A nanobody against a contact-dependent growth inhibition immunity protein

The target is an immunity protein from a contact-dependent growth inhibition system in Actinomycetes, possibly one domain of a larger protein.

Target sequence: MTTVDPTRSLEDLEGHHWGEAPDGATRLVATAHGLRRKPIGELTVEDLRLLISQRVGLFHLVPIALDVLQNDPMAEGDMYEGDLLRAVLRSGPDFWAANTDLLQRLHTVIDAIADPPKWLTTDLLPALESP

Starting nanobody: QVQLQESGGGLVQAGGSLRLSCTASGRTYLIETIGWFRQAPGKDREFVAAIAWRGSRTDNAGSVKGRFTISRDNAKNTVYLQMNSLKPEDTAVYYCAASELDPYPTEEEVDYWGQGTQVTVSS

Folding the sequences together gives this model.
């Protein structure tokens, strides 16, 4: 688990400045550009969901998201209960292969859910085990 | 990876109703948002309505708000567009559309398209 200065942004931490969103960018793309400049400690549940679902900043954000999920596994951004958890689950096989400690944390979070929704147990957990 | 199949289009008189269906198959767990776009002859494709694949969130274009209702049957991997109080201006090809990432997809953010189903509203 990496501990980072919460006043720094992803753009600072990664050393890669995206700059302004391109002309004609979708709302989703423009939002992601802005969020990369936001202090990482100020990112909301929805901010984390949006960035992680696009696989932006995973090495810095997944540990933070797991901290949120340890306290509330079904934390909800702007979409539905558990939307942050779904975004984390879909970080990708390469990420999980490289971060087995975080994968173990993810399983601990999931095991703590008393009445998991059907979409989690029947669809996403089996897909997590597939390449 | 995901296939979308529409049905339910047809000819209807103004003031009438139709229900469109869209069945998703394949790796449907990839879907985050599913819904409908439409394209009238000579016009750009426009958003109609969307529903989150999980949860209960829905969104409708202003032009159809109050007249069209989107719903989902999880057991059948099917979404429905109930179209009431139809007007000649609703005449278009209606496309089922799904996005893996975007809760509010524009046409450019749609990852999967159906083939479309024609809706014709006569005056």
């Amino acid at each position: 688990m990496t501990t980072v200065d919460p006043t720094r942004s992803l753009e600072d931490l990664e050393g890669h400045h995206w700059g302004e969103a391109p002309d004609g960018a979708t709302r989703l793309v423009a939002t992601a550009h802005g969020l990369r400049r936001k202090p990482i400690g100020e990112l909301t549940v929805e901010d984390l969901r949006l960035l992680i679902s696009q696989r932006v900043g995973l090495f810095h954000l997944v540990p933070i998201a797991l901290d949120v999920l340890q306290n509330d596994p079904m934390a909800e951004g702007d979409m539905y209960e558990g939307d942050l958890l779904r975004a984390v689950l879909r970080s990708g096989p390469d990420f999980w292969a490289a971060n087995t400690d975080l994968l173990q944390r993810l399983h601990t979070v999931i095991d703590a859910i008393a009445d998991p929704p059907k979409w989690l147990t029947t669809d996403l957990l089996p897909a997590l085990e597939s390449p | 990876q995901v296939q979308l199949q529409e049905s339910g289009g047809g000819l209807v008189q103004a003031g009438g109703s139709l229900r469109l269906s869209c069945t998703a198959s394949g790796r449907t767990y990839l879907i985050e948002t599913i819904g409908w776009f439409r394209q009238a002859p000579g016009k750009d494709r426009e958003f109609v309505a969307a529903i989150a694949w999980r949860g209960s969130r829905t969104d409708n274009a202003g032009s159809v708000k109050g007249r069209f209702t989107i719903s989902r049957d999880n057991a059948k991997n099917t979404v429905y567009l109930q179209m009431n109080s139809l007007k000649p201006e609703d005449t278009a090809v209606y496309y089922c559309a799904a996005s893996e990432l975007d809760p509010y997809p524009t046409e450019e953010e749609v990852d999967y398209w159906g083939q479309g189903t024609q809706v014709t509203v006569s005056s």

The site is mostly helical, with loops contributing target Thr26 and the stretch from Glu76 to Tyr80. It mixes arginines (Arg27, Arg49, Arg86, Arg90) with hydrophobic side chains (Leu28, Met79, Tyr80, Trp119). The nanobody's CDR1 and CDR2 loops sit around target Tyr80 and Arg86, while CDR3 reaches Thr26 and Leu28. Numbering runs sequentially along each chain and follows no antibody scheme.

All structures and binding outcomes here are computed predictions, not measurements. Every mutation is in the nanobody, and each mutant is compared with the parent sequence, the best design up to that point.

We begin in CDR3 with p.Leu101Ile, where the leucine only grazes target Ser53. The mutation is predicted to improve binding and joins the parent sequence. Ile101 packs against target Leu28, Ser53 and Gln54, and its backbone hydrogen-bonds to Arg49. Nanobody Asp102 also gains a salt bridge with target Arg27, and Glu109 a hydrogen bond to the target's Leu28 backbone. Branching closer to the main chain probably fits this surface better.

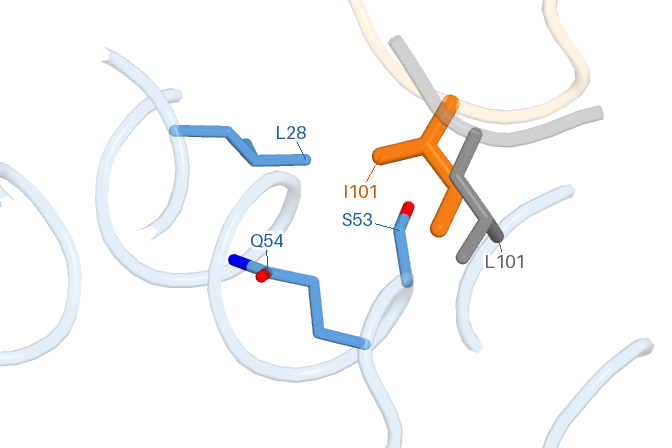
p.Leu101Ile beside target Leu28, Ser53 and Gln54, with the old side chain gray, the new one orange and target residues blue. These views use one predicted model apiece and draw its polar contacts as dashes; some don't hold up in repeat predictions, and the text doesn't count them.

Also in CDR3, p.Thr106Glu replaces a threonine with no lasting target contact. Predicted affinity rises, and the mutation is kept. Glu106 lies against target Thr26 and Arg27 and hydrogen-bonds to the Arg27 backbone. The longer side chain seems to supply reach, outweighing the loss of the bonds Asp102 and Glu109 had just gained and of a salt bridge from nanobody Arg54 to target Asp123.

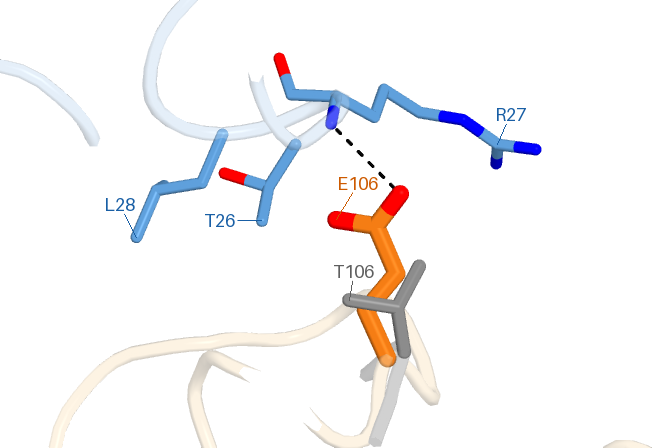
p.Thr106Glu with target Thr26, Arg27 and Leu28.

In CDR2, p.Arg54Leu changes an arginine that hydrogen-bonds to target Tyr80 and packs against Tyr80, Trp119 and the similarly charged Arg86. This mutant ranks worse. Leucine still touches both aromatic rings but cannot make the hydrogen bond. Despite new polar contacts elsewhere, nanobody Glu32 stops packing on target Tyr80 and Arg86, and Arg57 releases the target's Asp78 backbone. Those losses may cost more than removing the charge repulsion saves.

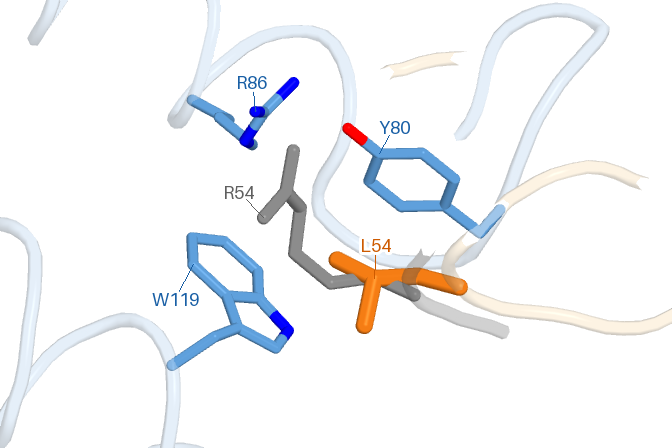
p.Arg54Leu with target Tyr80, Arg86 and Trp119.

The next mutant pairs p.Tyr29Lys with p.Tyr104Phe. In CDR1, Tyr29 rests on target Ala127 and bonds to Arg86 through its backbone, while Tyr104 in CDR3 brushes target Arg27. Predicted affinity is far lower, and the nanobody cannot be placed reliably. A lysine might be unwelcome near the target's arginines, but the two mutations cannot be separated.

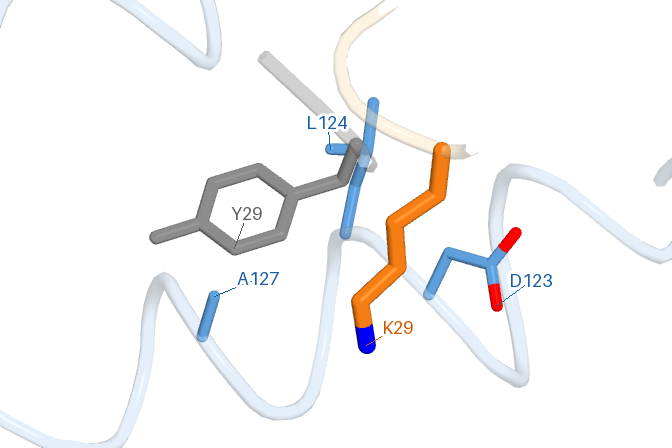
p.Tyr29Lys with target Asp123, Leu124 and Ala127.

With p.Glu100Leu, a hydrophobic residue replaces a CDR3 glutamate that forms a salt bridge with target Arg90. This is predicted to impair binding severely. Leu100 makes only glancing contact with target Arg86 and Arg90, so the mutation apparently gives up a charge pair and gets little packing in return.

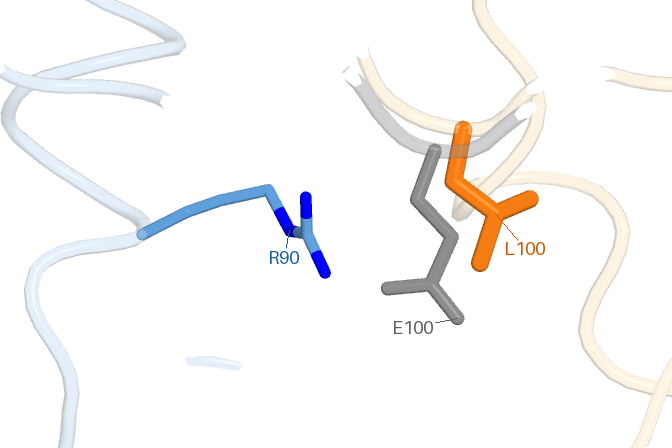
p.Glu100Leu with target Arg90.

Back in CDR2, p.Gly55His adds a side chain where glycine lightly touches target Tyr80. The mutant ranks far worse and yields no dependable model of the complex. Histidine may crowd the target, or the loop may need a backbone shape that glycine adopts more easily.

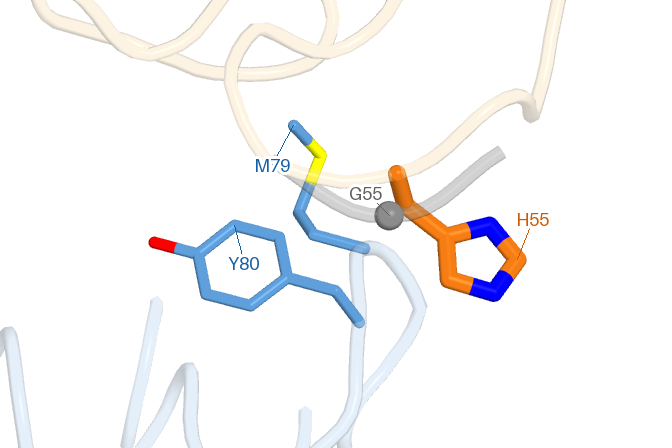
p.Gly55His, overlaid on the parent's pose, with target Met79 and Tyr80.

Next door, p.Arg54Ile again replaces the arginine lying against target Tyr80, Arg86 and Trp119. Predicted affinity falls sharply. Isoleucine packs on all of these residues and CDR1 picks up some contacts, but the hydrogen bond to Tyr80 disappears, and Glu32 and Arg57 suffer the same losses as with leucine. Hydrophobic packing alone seems insufficient here.

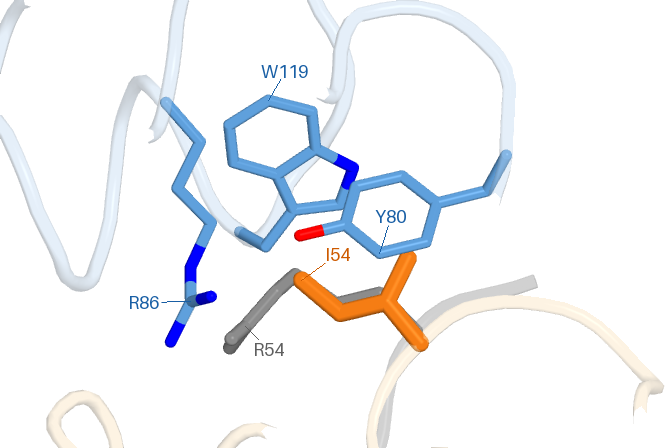
p.Arg54Ile with target Tyr80, Arg86 and Trp119.

In CDR3, p.Asp102Gly removes a side chain that packs on target Leu28. The mutant ranks better and becomes the parent sequence. The Gly102 backbone hydrogen-bonds to target Arg49, and nanobody Tyr104 now packs on Leu28. Glycine plausibly lets the loop settle, exchanging a charged neighbor of that leucine for a better-matched aromatic one.

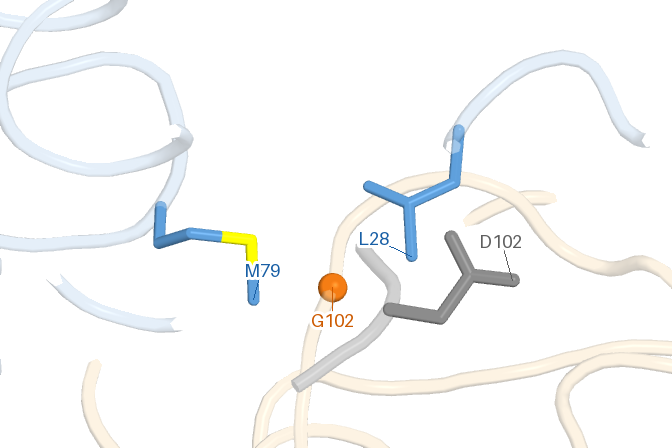
p.Asp102Gly with target Leu28 and Met79.

With p.Arg54Tyr, an aromatic residue replaces the arginine that bonds to target Tyr80 and lies beside Arg86 and Trp119. Predicted affinity is much lower. Tyr54 keeps the packing and extends it to target Asp123, but hydrogen-bonds to that aspartate instead of Tyr80. Nanobody Gly102 also loses its bond to target Arg49. Every replacement so far forfeits the Tyr80 hydrogen bond, which suggests that it matters.

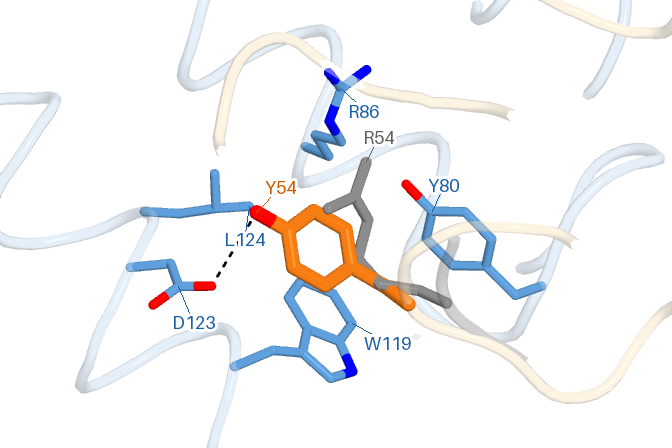
p.Arg54Tyr with target Tyr80, Arg86, Trp119, Asp123 and Leu124.

Another mutant combines p.Arg54Tyr with p.Arg57Lys, changing both the arginine at target Tyr80 and the one bonded to the target's Asp78 backbone. The pair is predicted to impair binding greatly. Lys57 preserves the backbone bond and nanobody Glu32 gains packing on target Met79, but Tyr54 again bonds to Asp123. Since the tyrosine fares similarly alone, it is the likelier cause.

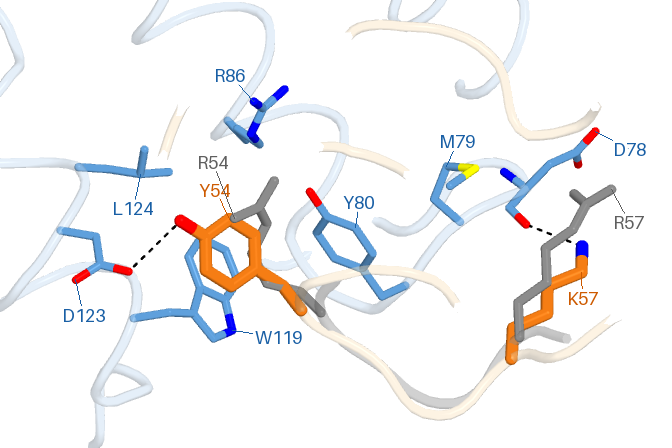
p.Arg54Tyr and p.Arg57Lys with target Asp78, Met79, Tyr80, Arg86, Trp119, Asp123 and Leu124.

Still in CDR2, p.Ala52Val enlarges a residue that just reaches target Met79. Predicted affinity is essentially unchanged, so the parent sequence stays. Valine packs against target Met79 and Tyr80, while nanobody Gly102 loses its bond to target Arg49. The gain and loss may cancel.

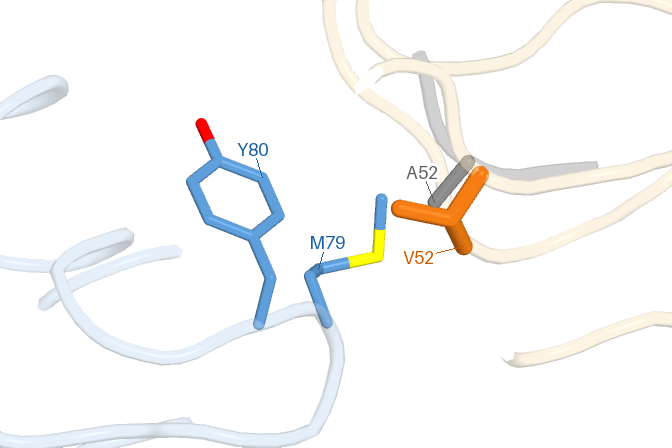
p.Ala52Val with target Met79 and Tyr80.

Then comes p.Tyr29Ser with p.Ala52Glu, altering the tyrosine that contacts target Arg86 and Ala127 and the alanine at the edge of Met79. This mutant ranks far worse, with no trustworthy binding geometry. Serine gives up an aromatic surface and glutamate puts charge beside a hydrophobic residue, and either could be responsible.

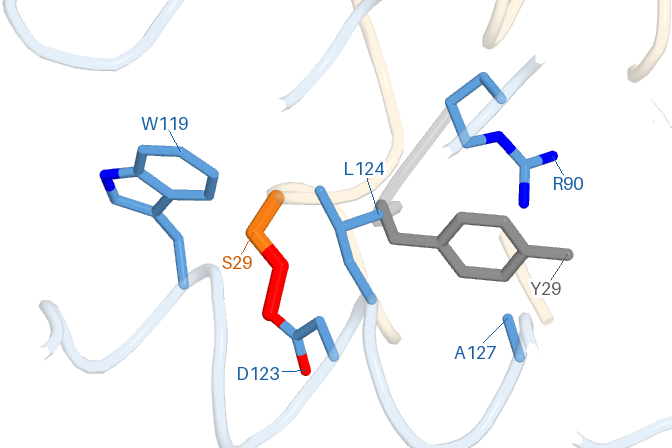
p.Tyr29Ser with target Arg90, Trp119, Asp123, Leu124 and Ala127.

Two glutamates change together in p.Glu32Tyr and p.Glu109Lys. In CDR1, Glu32 hydrogen-bonds to target Tyr80, forms a salt bridge with Arg86 and packs on both. In CDR3, Glu109 hydrogen-bonds to target Thr26 and packs on Thr26 and Leu28. Predicted affinity falls steeply, and the docking is uncertain. Removing acids and adding a base probably suits this arginine-rich site poorly, though neither mutation is isolated.

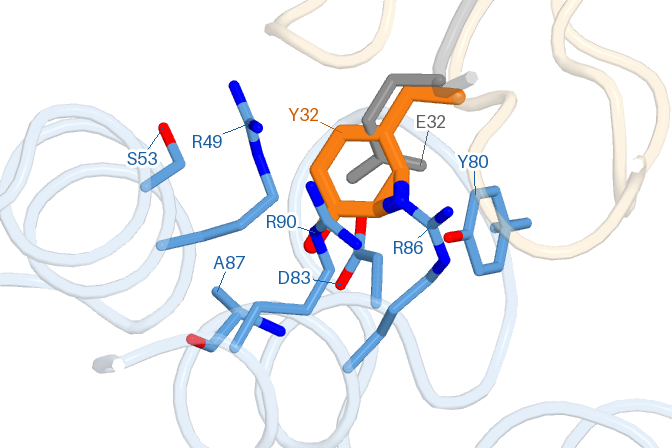
p.Glu32Tyr with target Arg49, Ser53, Tyr80, Arg86 and Arg90 among the residues drawn.

A single mutation, p.Glu32Pro, replaces that same link to target Tyr80 and Arg86. It too is predicted to impair binding severely, and no convincing pose emerges. Like tyrosine, proline cannot form the salt bridge, and it may also distort CDR1.

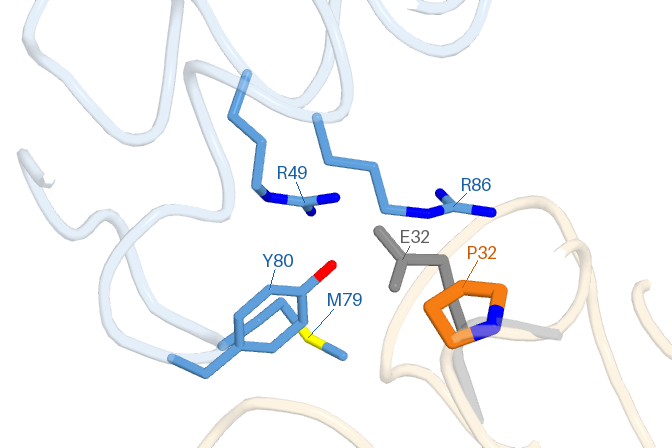
p.Glu32Pro, overlaid on the parent's pose, with target Arg49, Met79, Tyr80 and Arg86.

Next, p.Thr33Leu accompanies p.Arg57Lys. In CDR1, Thr33 skims target Met79, while Arg57 bonds to the target's Asp78 backbone. Predicted affinity is higher, and both mutations enter the parent sequence. Leu33 still only skims Met79, whereas Lys57 keeps the backbone bond and adds packing on Asp78 and Met79. Nanobody Glu106 also gains a hydrogen bond to the target's Leu28 backbone. A closer fit by lysine is one explanation, but neither mutation is tested alone, so they share the credit.

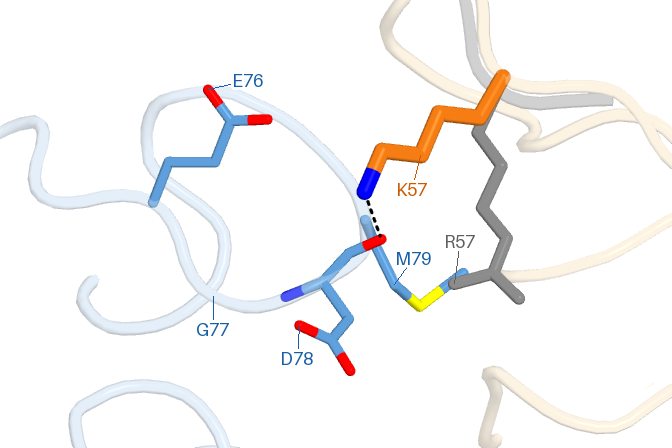
p.Arg57Lys with target Glu76, Gly77, Asp78 and Met79.

In CDR3, p.Tyr104Leu replaces a ring that now packs against target Arg27 and Leu28. The mutant ranks worse and is set aside. Leucine hardly reaches Arg27, and nanobody Glu106 loses its bond to the target's Leu28 backbone, although Glu32 and Ile101 gain polar contacts with target Arg49. The broad ring likely covers this patch better than leucine can.

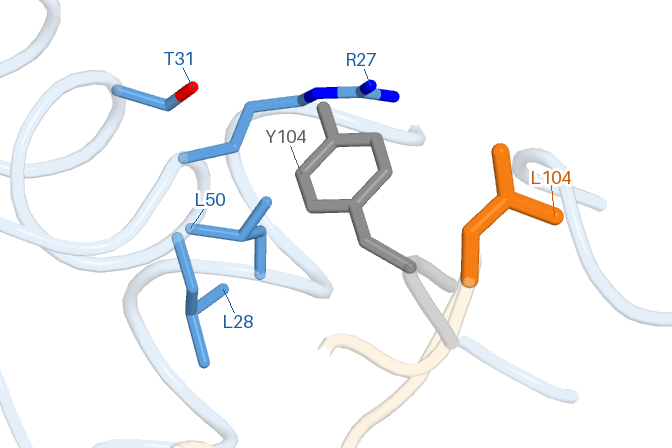
p.Tyr104Leu with target Arg27, Leu28, Thr31 and Leu50.

The best design overall carries p.Thr33Leu, p.Arg57Lys, p.Leu101Ile, p.Asp102Gly and p.Thr106Glu. It ranks far better than the starting nanobody, and its interface is predicted with confidence.

Final sequence: QVQLQESGGGLVQAGGSLRLSCTASGRTYLIELIGWFRQAPGKDREFVAAIAWRGSKTDNAGSVKGRFTISRDNAKNTVYLQMNSLKPEDTAVYYCAASEIGPYPEEEEVDYWGQGTQVTVSS

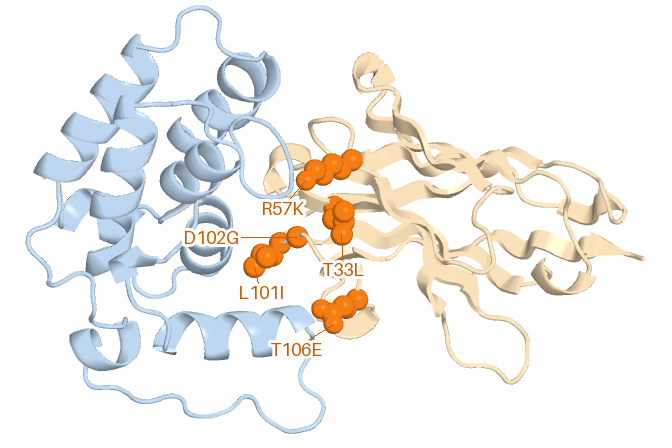
The final complex, with the target pale blue, the nanobody pale orange and side chains that differ from the start as orange spheres.

For this target, the predictions favor a firm polar anchor at its Tyr80 and Arg86. Nanobody position 32 supplies it with glutamate, and position 54 with arginine, which outranks leucine, isoleucine and tyrosine despite the like charge nearby. They also favor glutamate at 100, near target Arg90, and glycine at 55. Lysine at 57 holds the target's Asp78 and Met79 loop, with its benefit seen only alongside leucine at 33.

Around target Thr26, Arg27, Leu28 and Arg49, the predictions favor a close-fitting CDR3: branched isoleucine at 101, flexible glycine at 102, aromatic tyrosine at 104 and glutamate at 106 to reach the target backbone. Nanobody Tyr29 and Glu109 also contact the target and seem prudent to keep, though they are changed only in double mutants. The modelled results argue against removing the acids that face target arginines, adding bulk at 55, shrinking the ring at 104, or trading the polar anchor for hydrophobic packing.